# Designing a minibinder along a strand of a cytoskeletal protein

How do you hold on to a β-strand? Its backbone offers hydrogen bonds, but each one has to be won from water, and its side chains mix greasy, polar and charged groups within a short stretch. That is our problem at the C-terminal end of a polymer-forming cytoskeletal family protein from Bacteriovoracales. Every structure and outcome here is a computed prediction, untested by experiment.

Here is the target: MAEYIEIKQQEFSFFGKGSSITGKFNLRGTTRLSSSVEGELTMTDSSDLTIETEGQFLGTINCHNVEIHGRFSGKINATGKVTIFPSAFVKGELIARSINIGPGASVNINGHTLEK

And here is the starting minibinder, our first baseline: GPKYEVKAYAYLNKKTDIVNLSVQILEKSKEGDRFVNLNYQSIPLDEVDDYLGNKLVEKIKESNIDKIPEKKKKELLKEAKEKAEEAVKKALQ

This is the structural model for those sequences.
């Protein structure tokens, strides 16, 4: 599993292409995913999470805000906004304060918004 | 008890022959509306009738609607199916 992974200091995380990374991840700071990740990902602060066009996530995400340009399958528990962009493929369950779905996205979800 | 509203919207992407169907159960309150259920599906055109007939209600039941009283839940599910069927029919015209 030799793979280039660039992790910028402080508020940025980046996973390299070409491999699938599996595990439990506790991340902080603005995070962009551009590779294949499987498992449980928890943003431990309120920083934005982005699944980039080349990114894929399978499993559970716990976060504040997330933007999805790539692929997601599983469950998202967001305390803020989930935004699904026209390039995205999303399947599963979404729980958030708000959910926005861009025209053109491939989306197969159930969800609800948080109680006040 | 709480007041609910059912909405459905659909459109056909003619380039991909995908029907996008949004079925929503909203809880109305003084603080605003929230989705008790949002079921959003991108469905190949040749599968949409099967989805409406056999899968939609089951997919909504998989969501967090068990808190709704059973009598009201049955009414909302019937309305959701009817509005989804109407929305798809309009989208395919």
């Amino acid at each position: 599993m030799a793979e280039y992974i660039e992790i910028k200091q402080q508020e940025f995380s980046f996973f390299g292409k070409g491999s699938s990374i599996t595990g439990k991840f506790n991340l902080r700071g603005t995070t962009r995913l551009s590779s294949s990740v499987e498992g449980e990902l928890t943003m431990t602060d309120s920083s934005d999470l982005t699944i980039e066009t080349e990114g894929q996530f399978l499993g559970t995400i716990n976060c504040h805000n997330v933007e999805i340009h790539g692929r997601f399958s599983g469950k998202i528990n967001a305390t803020g906004k989930v935004t699904i962009f026209p390039s995205a493929f999303v399947k599963g369950e979404l729980i958030a304060r708000s959910i926005n779905i861009g025209p053109g996205a491939s989306v197969n979800i159930n969800g609800h918004t948080l109680e006040k | 008890g709480p007041k609910y509203e059912v909405k459905a919207y659909a459109y056909l992407n003619k380039k991909t022959d995908i029907v996008n169907l949004s079925v929503q159960i909203l809880e109305k309150s003084k603080e605003g509306d929230r989705f008790v259920n949002l079921n959003y599906q991108s469905i190949p055109l040749d599968e949409v009738d099967d989805y409406l007939g056999n899968k939609l209600v089951e997919k909504i039941k998989e969501s967090n609607i068990d808190k709704i009283p059973e009598k009201k839940k049955k009414e909302l599910l019937k309305e959701a199916k009817e509005k989804a069927e109407e929305a798809v029919k309009k989208a395919l015209q």

The binder lays its third strand antiparallel to the target's. Binder F35, L38, Y40 and S42 pair through their backbones with target T113, G111, I109 and V107, respectively. Binder Y40 also rests against target I101, V107 and I109, while binder R34 and K67 form salt bridges with target E115.

All mutations are in the binder, and each mutant is compared with the baseline, the best design so far. Residues numbered 90 or above in what follows belong to the target.

## 1. Position 64

We begin with N to K at position 64, and computed binding goes down sharply. The asparagine sits in a binder loop, against target H112. With lysine there, the model cannot place the binder reliably. A longer, positively charged side chain may suit that spot poorly, but we have no dependable contacts to confirm it.

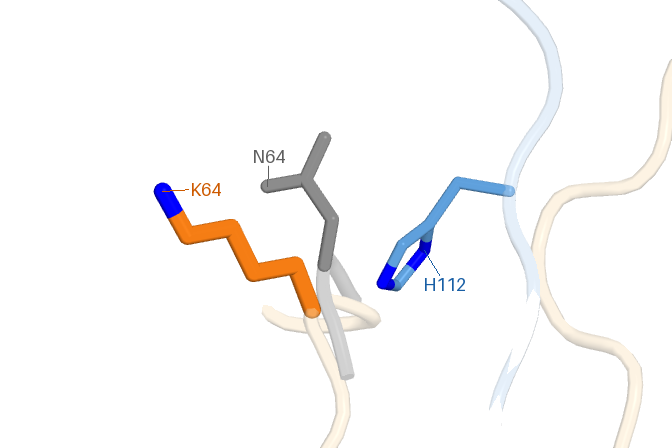
N to K at position 64 near target H112, with the old side chain gray, the new one orange and target residues blue. Here and below, any dashes link polar atoms that lie close in one sampled model; the text goes by what most predictions agree on, which may be fewer bonds.

## 2. Positions 42 and 63

Next come S to N at position 42 and S to R at position 63. This mutant ranks far lower. On the third strand, S42 lies against target S106 and hydrogen-bonds to the backbone of A105 and V107; in the loop, S63 touches target N110. Both replacements are bulkier, and no trustworthy complex emerges. Crowding at either site could be responsible.

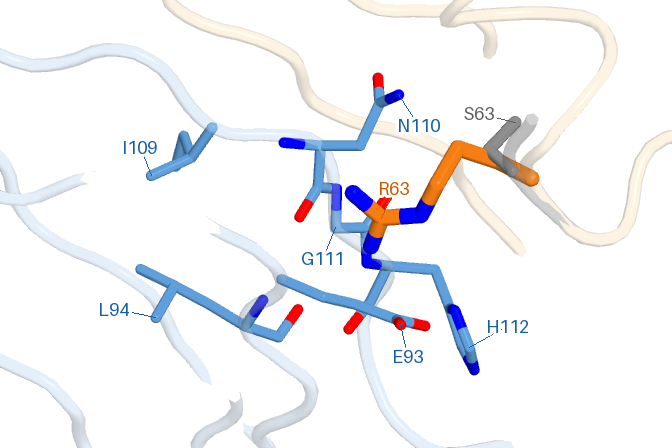
S to R at position 63, overlaid on the earlier pose, near target I109, N110, G111 and H112.

## 3. Positions 57 and 64

With V to I at position 57 and N to S at position 64, the mutant comes out behind in the prediction. V57, in the first helix, has no lasting contact with the target, whereas N64 meets target H112. The mutant's placement is uncertain. Both a longer and a shorter residue at 64 have now accompanied a loss, though here the helix mutation may share the blame.

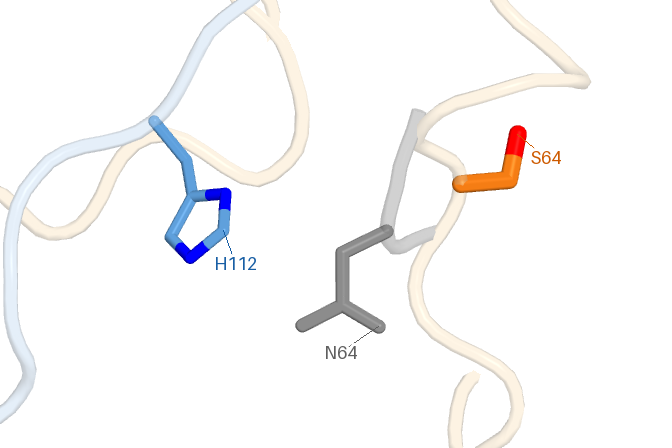
N to S at position 64, overlaid on the earlier pose, beside target H112.

## 4. Position 41

Q to S at position 41 is expected to reduce affinity. From the third strand, the glutamine lies along target N108 and hydrogen-bonds both to it and to the backbone of I109. Serine only grazes target A105, with the binder in a different pose. Serine is polar too, so the likely lesson concerns reach: glutamine carries its amide far enough to meet those partners.

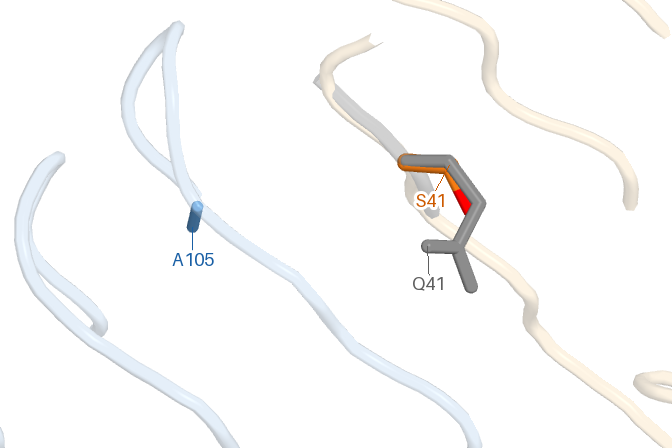
Q to S at position 41 near target A105, with the old binder overlaid on the new pose.

## 5. Position 45

Now take L to K at position 45. Computed binding goes up, and this mutant becomes the baseline. Neither residue makes a sustained contact with the target from this position in the first helix, so the contacts do not explain the gain. We carry K45 forward.

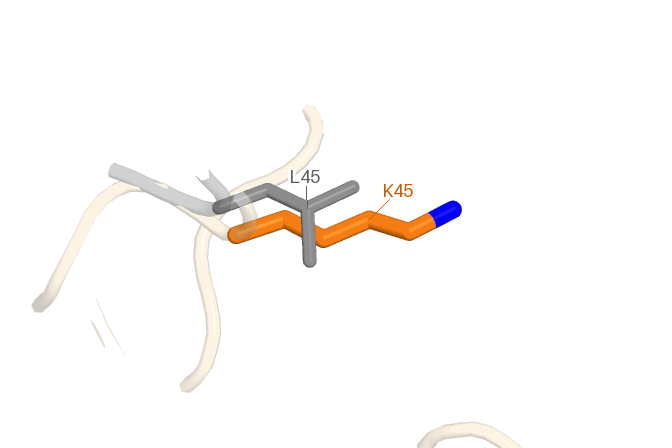
L to K at position 45, with no target residue near enough to draw.

## 6. Positions 37 and 38

Combining N to F at position 37 with L to I at position 38 puts the mutant far behind in the prediction. In the baseline, N37 hydrogen-bonds to target N110, while L38 touches I99 and pairs with the backbone of G111. Phenylalanine has no side-chain amide to offer, and isoleucine moves a branch closer to the backbone. Either could disturb the middle of the strand, and the model finds no convincing arrangement.

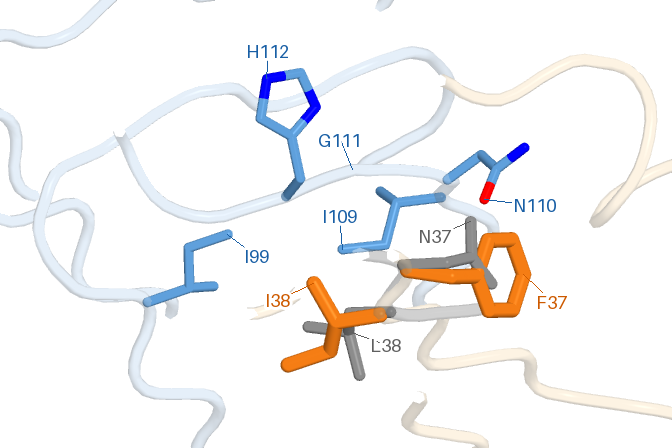
N to F at position 37 and L to I at position 38, overlaid on the earlier pose, near target I99, N110 and G111.

## 7. Positions 34 and 63

For R to L at position 34 with S to R at position 63, computed binding drops steeply. R34, on the third strand, forms a salt bridge with target E115 and a hydrogen bond to the backbone of T113. A leucine side chain can do neither. S63 only brushes target N110 in this baseline. The mutant has no reliable pose, and since arginine at 63 also appeared in an earlier heavy loss, we cannot pin this one on leucine.

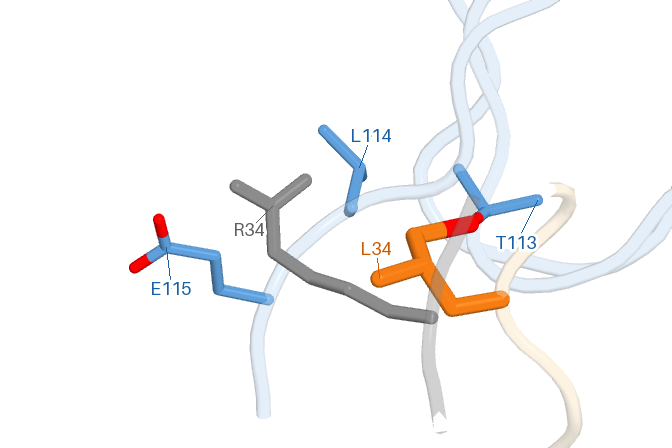
R to L at position 34, beside target T113, L114 and E115.

## 8. Positions 34 and 41

We try R to P at position 34 and Q to N at position 41, and the mutant ranks much lower. Proline removes the charge that met target E115, and it lacks the backbone NH used in strand pairing. Asparagine keeps the amide that met target N108 and I109, but on a shorter arm. Both are plausible costs, and without a credible complex we cannot separate them.

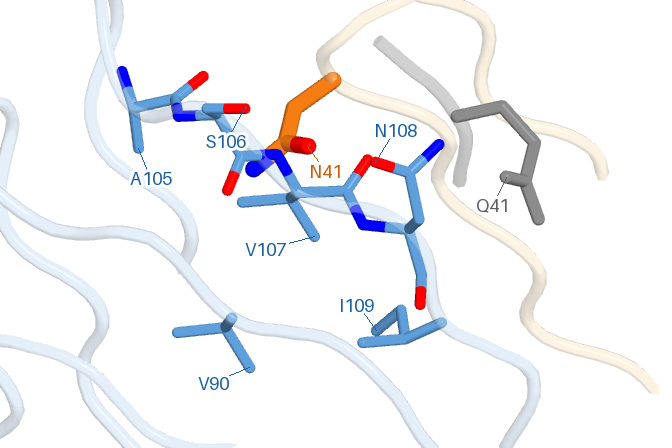
Q to N at position 41, overlaid on the earlier pose, near target V107, N108 and I109.

## 9. Positions 35 and 36

F to N at position 35, together with V to T at position 36, is expected to reduce affinity greatly. F35 rests against target T113 and pairs with its backbone; N35 merely skims H112 and T113. Valine and threonine at 36 both make only glancing contact with target G111 and H112. The binder shifts, and R34 loses its bond to target T113, N37 its bond to N110, and L38 its contact with I99. This end of the strand seems to loosen without finding new partners.

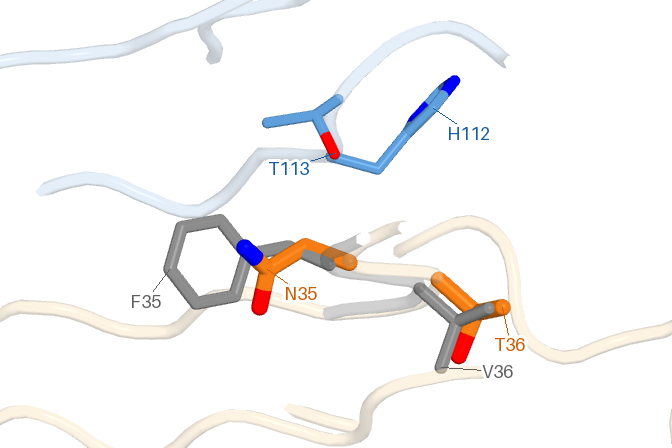
F to N at position 35 and V to T at position 36, beside target H112 and T113.

## 10. Position 34

Here is R to N at position 34 alone, and computed binding falls a long way. Asparagine still touches target E115, but the salt bridge and the bond to the T113 backbone are gone. Binder E27 also ends up near E115, acid beside acid. In this setting, giving up arginine's polar contacts with nothing to replace them appears costly.

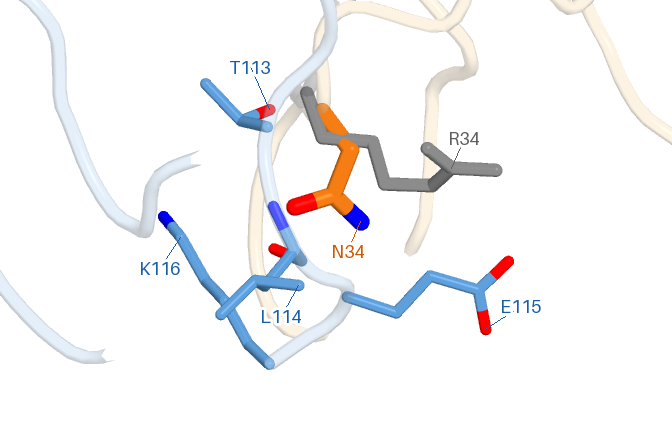
R to N at position 34, near target T113, L114, E115 and K116.

## 11. Positions 34 and 65

With R to E at position 34 and I to L at position 65, the mutant comes out ahead in the prediction, and both mutations join the baseline. Glutamate gives up arginine's contacts with target T113 and E115 and forms a salt bridge with K116. Loop position 65 has no regular target contact before or after.

The surroundings rearrange too. Backbone pairing with target T113 passes from F35 to V36, F35 gains contact with I99 and H112, and Y11 meets P103, while N37 lets go of N110. The new charge partner and altered pairing may compensate for the arginine, although we cannot exclude a contribution from L65.

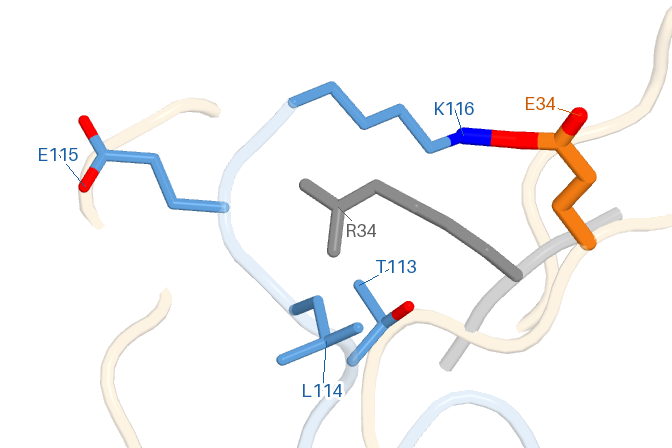
R to E at position 34, near target T113, L114, E115 and K116.

## 12. Positions 11 and 35

Y to F at position 11 and F to Y at position 35 leave the mutant ranking far lower. From the first strand, Y11 leans on target P103 and hydrogen-bonds to the backbone of G104, a bond that phenylalanine's ring cannot make. Meanwhile F35 gains a hydroxyl where it nestles among target I99, H112 and T113. No dependable pose results, so either the missing hydroxyl or the added one could matter.

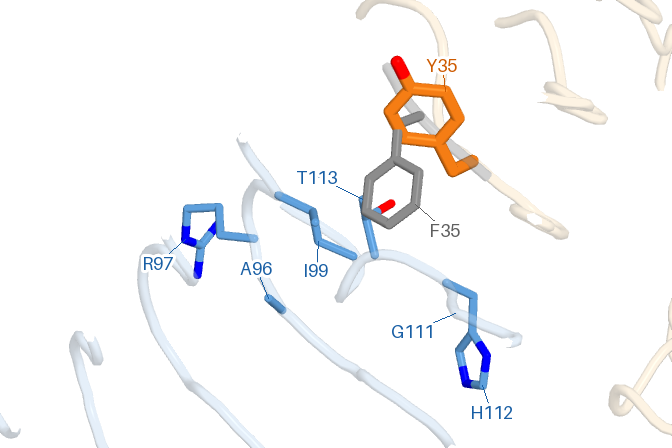
F to Y at position 35, near target I99, H112 and T113.

## 13. Positions 35 and 36

F to D at position 35 with V to Q at position 36 is expected to enhance affinity, and this mutant is our new baseline. Aspartate trades the ring's packing for a hydrogen bond to target H112, whose imidazole is a natural partner for a carboxylate. Glutamine keeps valine's backbone pairing with T113.

Next door, E34 now pairs with the backbone of target E115, despite their like charges. L38 exchanges contact with target I99 for G111, and N37 and Q41 lose their bonds to the backbone of G111 and I109, respectively. The extended strand pairing may outweigh those losses, but the credit belongs to the two mutations together.

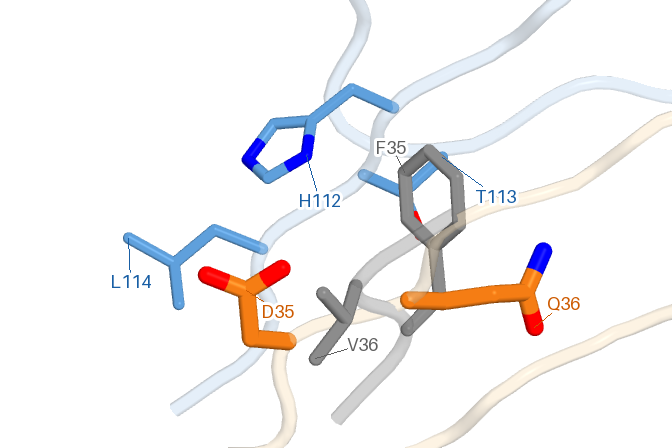
F to D at position 35 and V to Q at position 36 near target H112, T113 and L114, with the old binder overlaid on the new pose.

## 14. Positions 34 and 35

We make E to R at position 34 and D to F at position 35, and computed binding goes down heavily. Arginine just brushes target H112, and the backbone pairing with E115 is lost. Phenylalanine touches H112 without aspartate's hydrogen bond. As the binder shifts, Q36 releases target T113, L38 leaves G111, and Y11 loses its bond to G104. Both residues served in the starting design, so their value evidently depends on their neighbors.

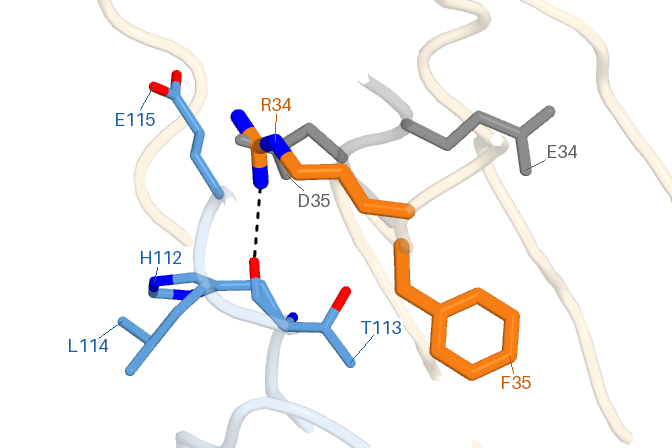
E to R at position 34 and D to F at position 35 near target H112, T113 and E115, with the old binder overlaid on the new pose.

## 15. Positions 34 and 36

The mutant carrying E to R at position 34 and Q to V at position 36 ranks lower. Arginine regains its salt bridge with target E115 and its bond to the T113 backbone, but the backbone pairing with E115 disappears. Valine only grazes G111 and H112, and pairing with T113 slips back to position 35. L38 loses its packing against target G111, and binder E27 approaches E115. The salt bridge apparently does not pay for this return to the older arrangement.

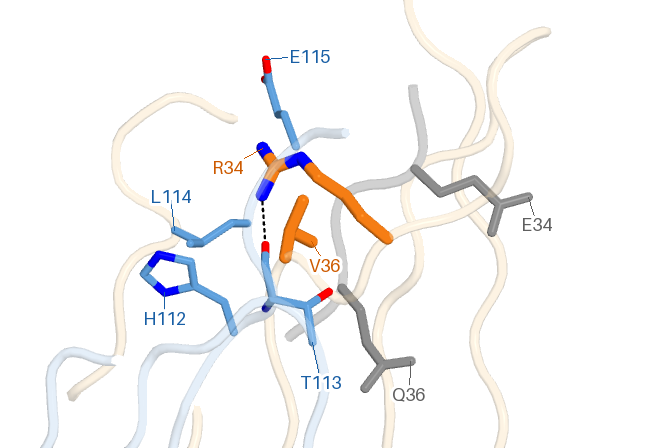
E to R at position 34 and Q to V at position 36, near target H112, T113 and E115.

## 16. Positions 35 and 38

Take D to A at position 35 with L to D at position 38: this mutant falls far behind in the prediction. Alanine cannot keep the side-chain bond to target H112. Aspartate brings a charge to where leucine lies against target G111, in the middle of the paired strands, and stripping water from it could be expensive. The model settles on no clear complex, leaving both explanations open.

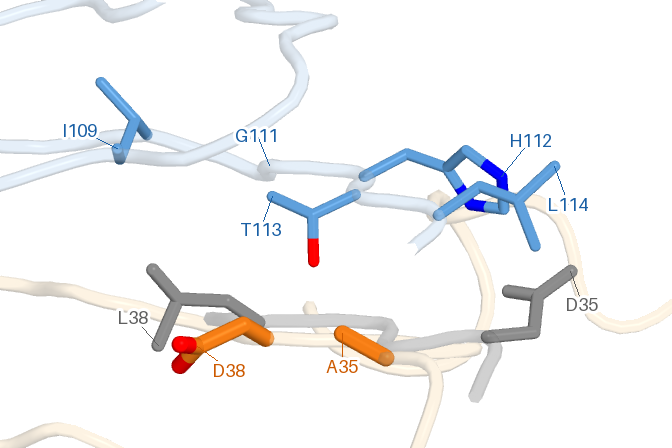
D to A at position 35 and L to D at position 38, overlaid on the earlier pose, near target G111, H112 and T113.

## 17. Position 34

E to R at position 34, by itself, leaves computed binding about level, and the baseline keeps glutamate. Arginine preserves the backbone pairing with target E115 and removes the like-charge encounter, without forming a salt bridge. With D35 and Q36 in place, the backbone seems to matter more here than the charge. That also points to the mutations at 35 and 36 as the trouble in mutants 14 and 15, at least alongside arginine.

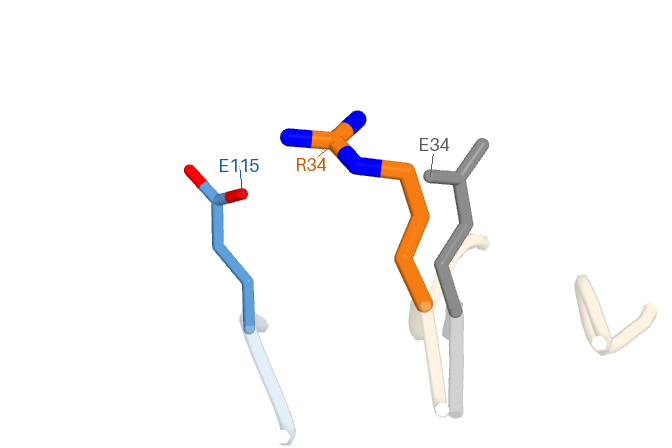
E to R at position 34, beside target E115.

## 18. Positions 36 and 39

Q to R at position 36 and N to D at position 39 are expected to reduce affinity severely. Q36 pairs with the backbone of target T113, and N39 hydrogen-bonds to N110. Both neutral amides become charged groups, and aspartate loses asparagine's ability to donate a side-chain hydrogen bond. The mutant cannot be placed with any assurance, so the cause remains unresolved.

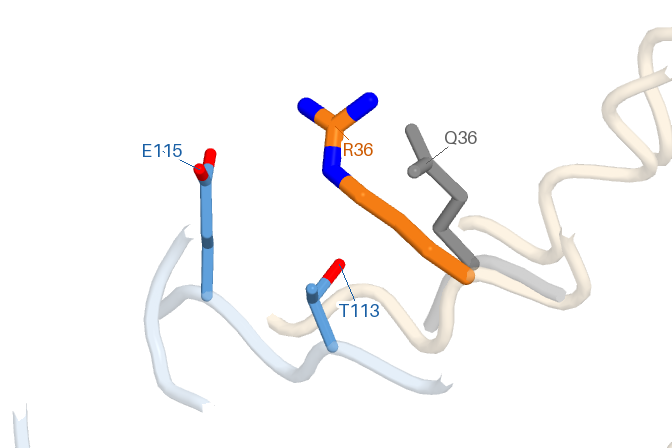
Q to R at position 36, overlaid on the earlier pose, near target T113 and E115.

## What this target wants from a binder

The best design is mutant 13, which ranks far higher than the start and has a confidently predicted interface. It carries R to E at position 34, F to D at position 35, V to Q at position 36, L to K at position 45 and I to L at position 65.

Its sequence is: GPKYEVKAYAYLNKKTDIVNLSVQILEKSKEGDEDQNLNYQSIPKDEVDDYLGNKLVEKIKESNLDKIPEKKKKELLKEAKEKAEEAVKKALQ

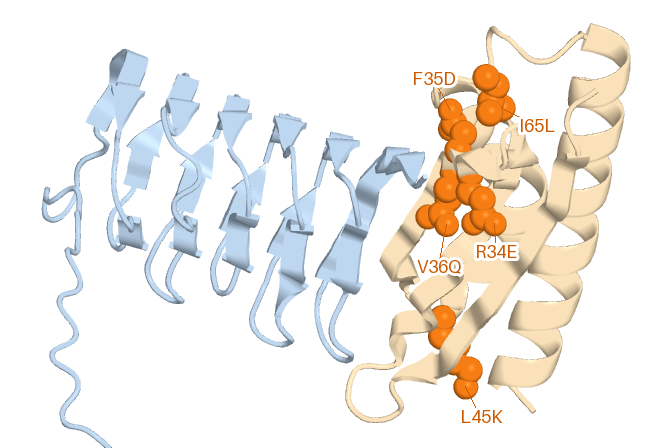
The final complex, with the target pale blue, the binder pale orange and the side chains that differ from the start as orange spheres.

Above all, the predictions favor a continuous partner strand, with binder positions 34, 36, 38, 40 and 42 pairing with the backbones of target E115, T113, G111, I109 and V107. Along it, they favor leucine at 38 against G111, an aromatic Y40 over I101, V107 and I109, and a small serine at 42. Y40 is never mutated, so its case rests on contacts alone.

Polar target residues get polar partners: binder D35 and N37 meet H112, N39 meets N110, and Q41 has the length to reach N108. D35 is favored in combination with Q36, and with that pair present, position 34 accepts either glutamate or arginine. Outside the strand, binder Y11 holds the target loop at P103 and G104, while the K59 backbone and a small S63 meet N110.

The predictions argue against shortening Q41, putting lysine at 64, or restoring a salt bridge at the expense of strand pairing. Less certainly, because these mutations come in pairs, they discourage bulk at 42 or 63, charge at 36, 38 or 39, and removing the hydroxyl of Y11.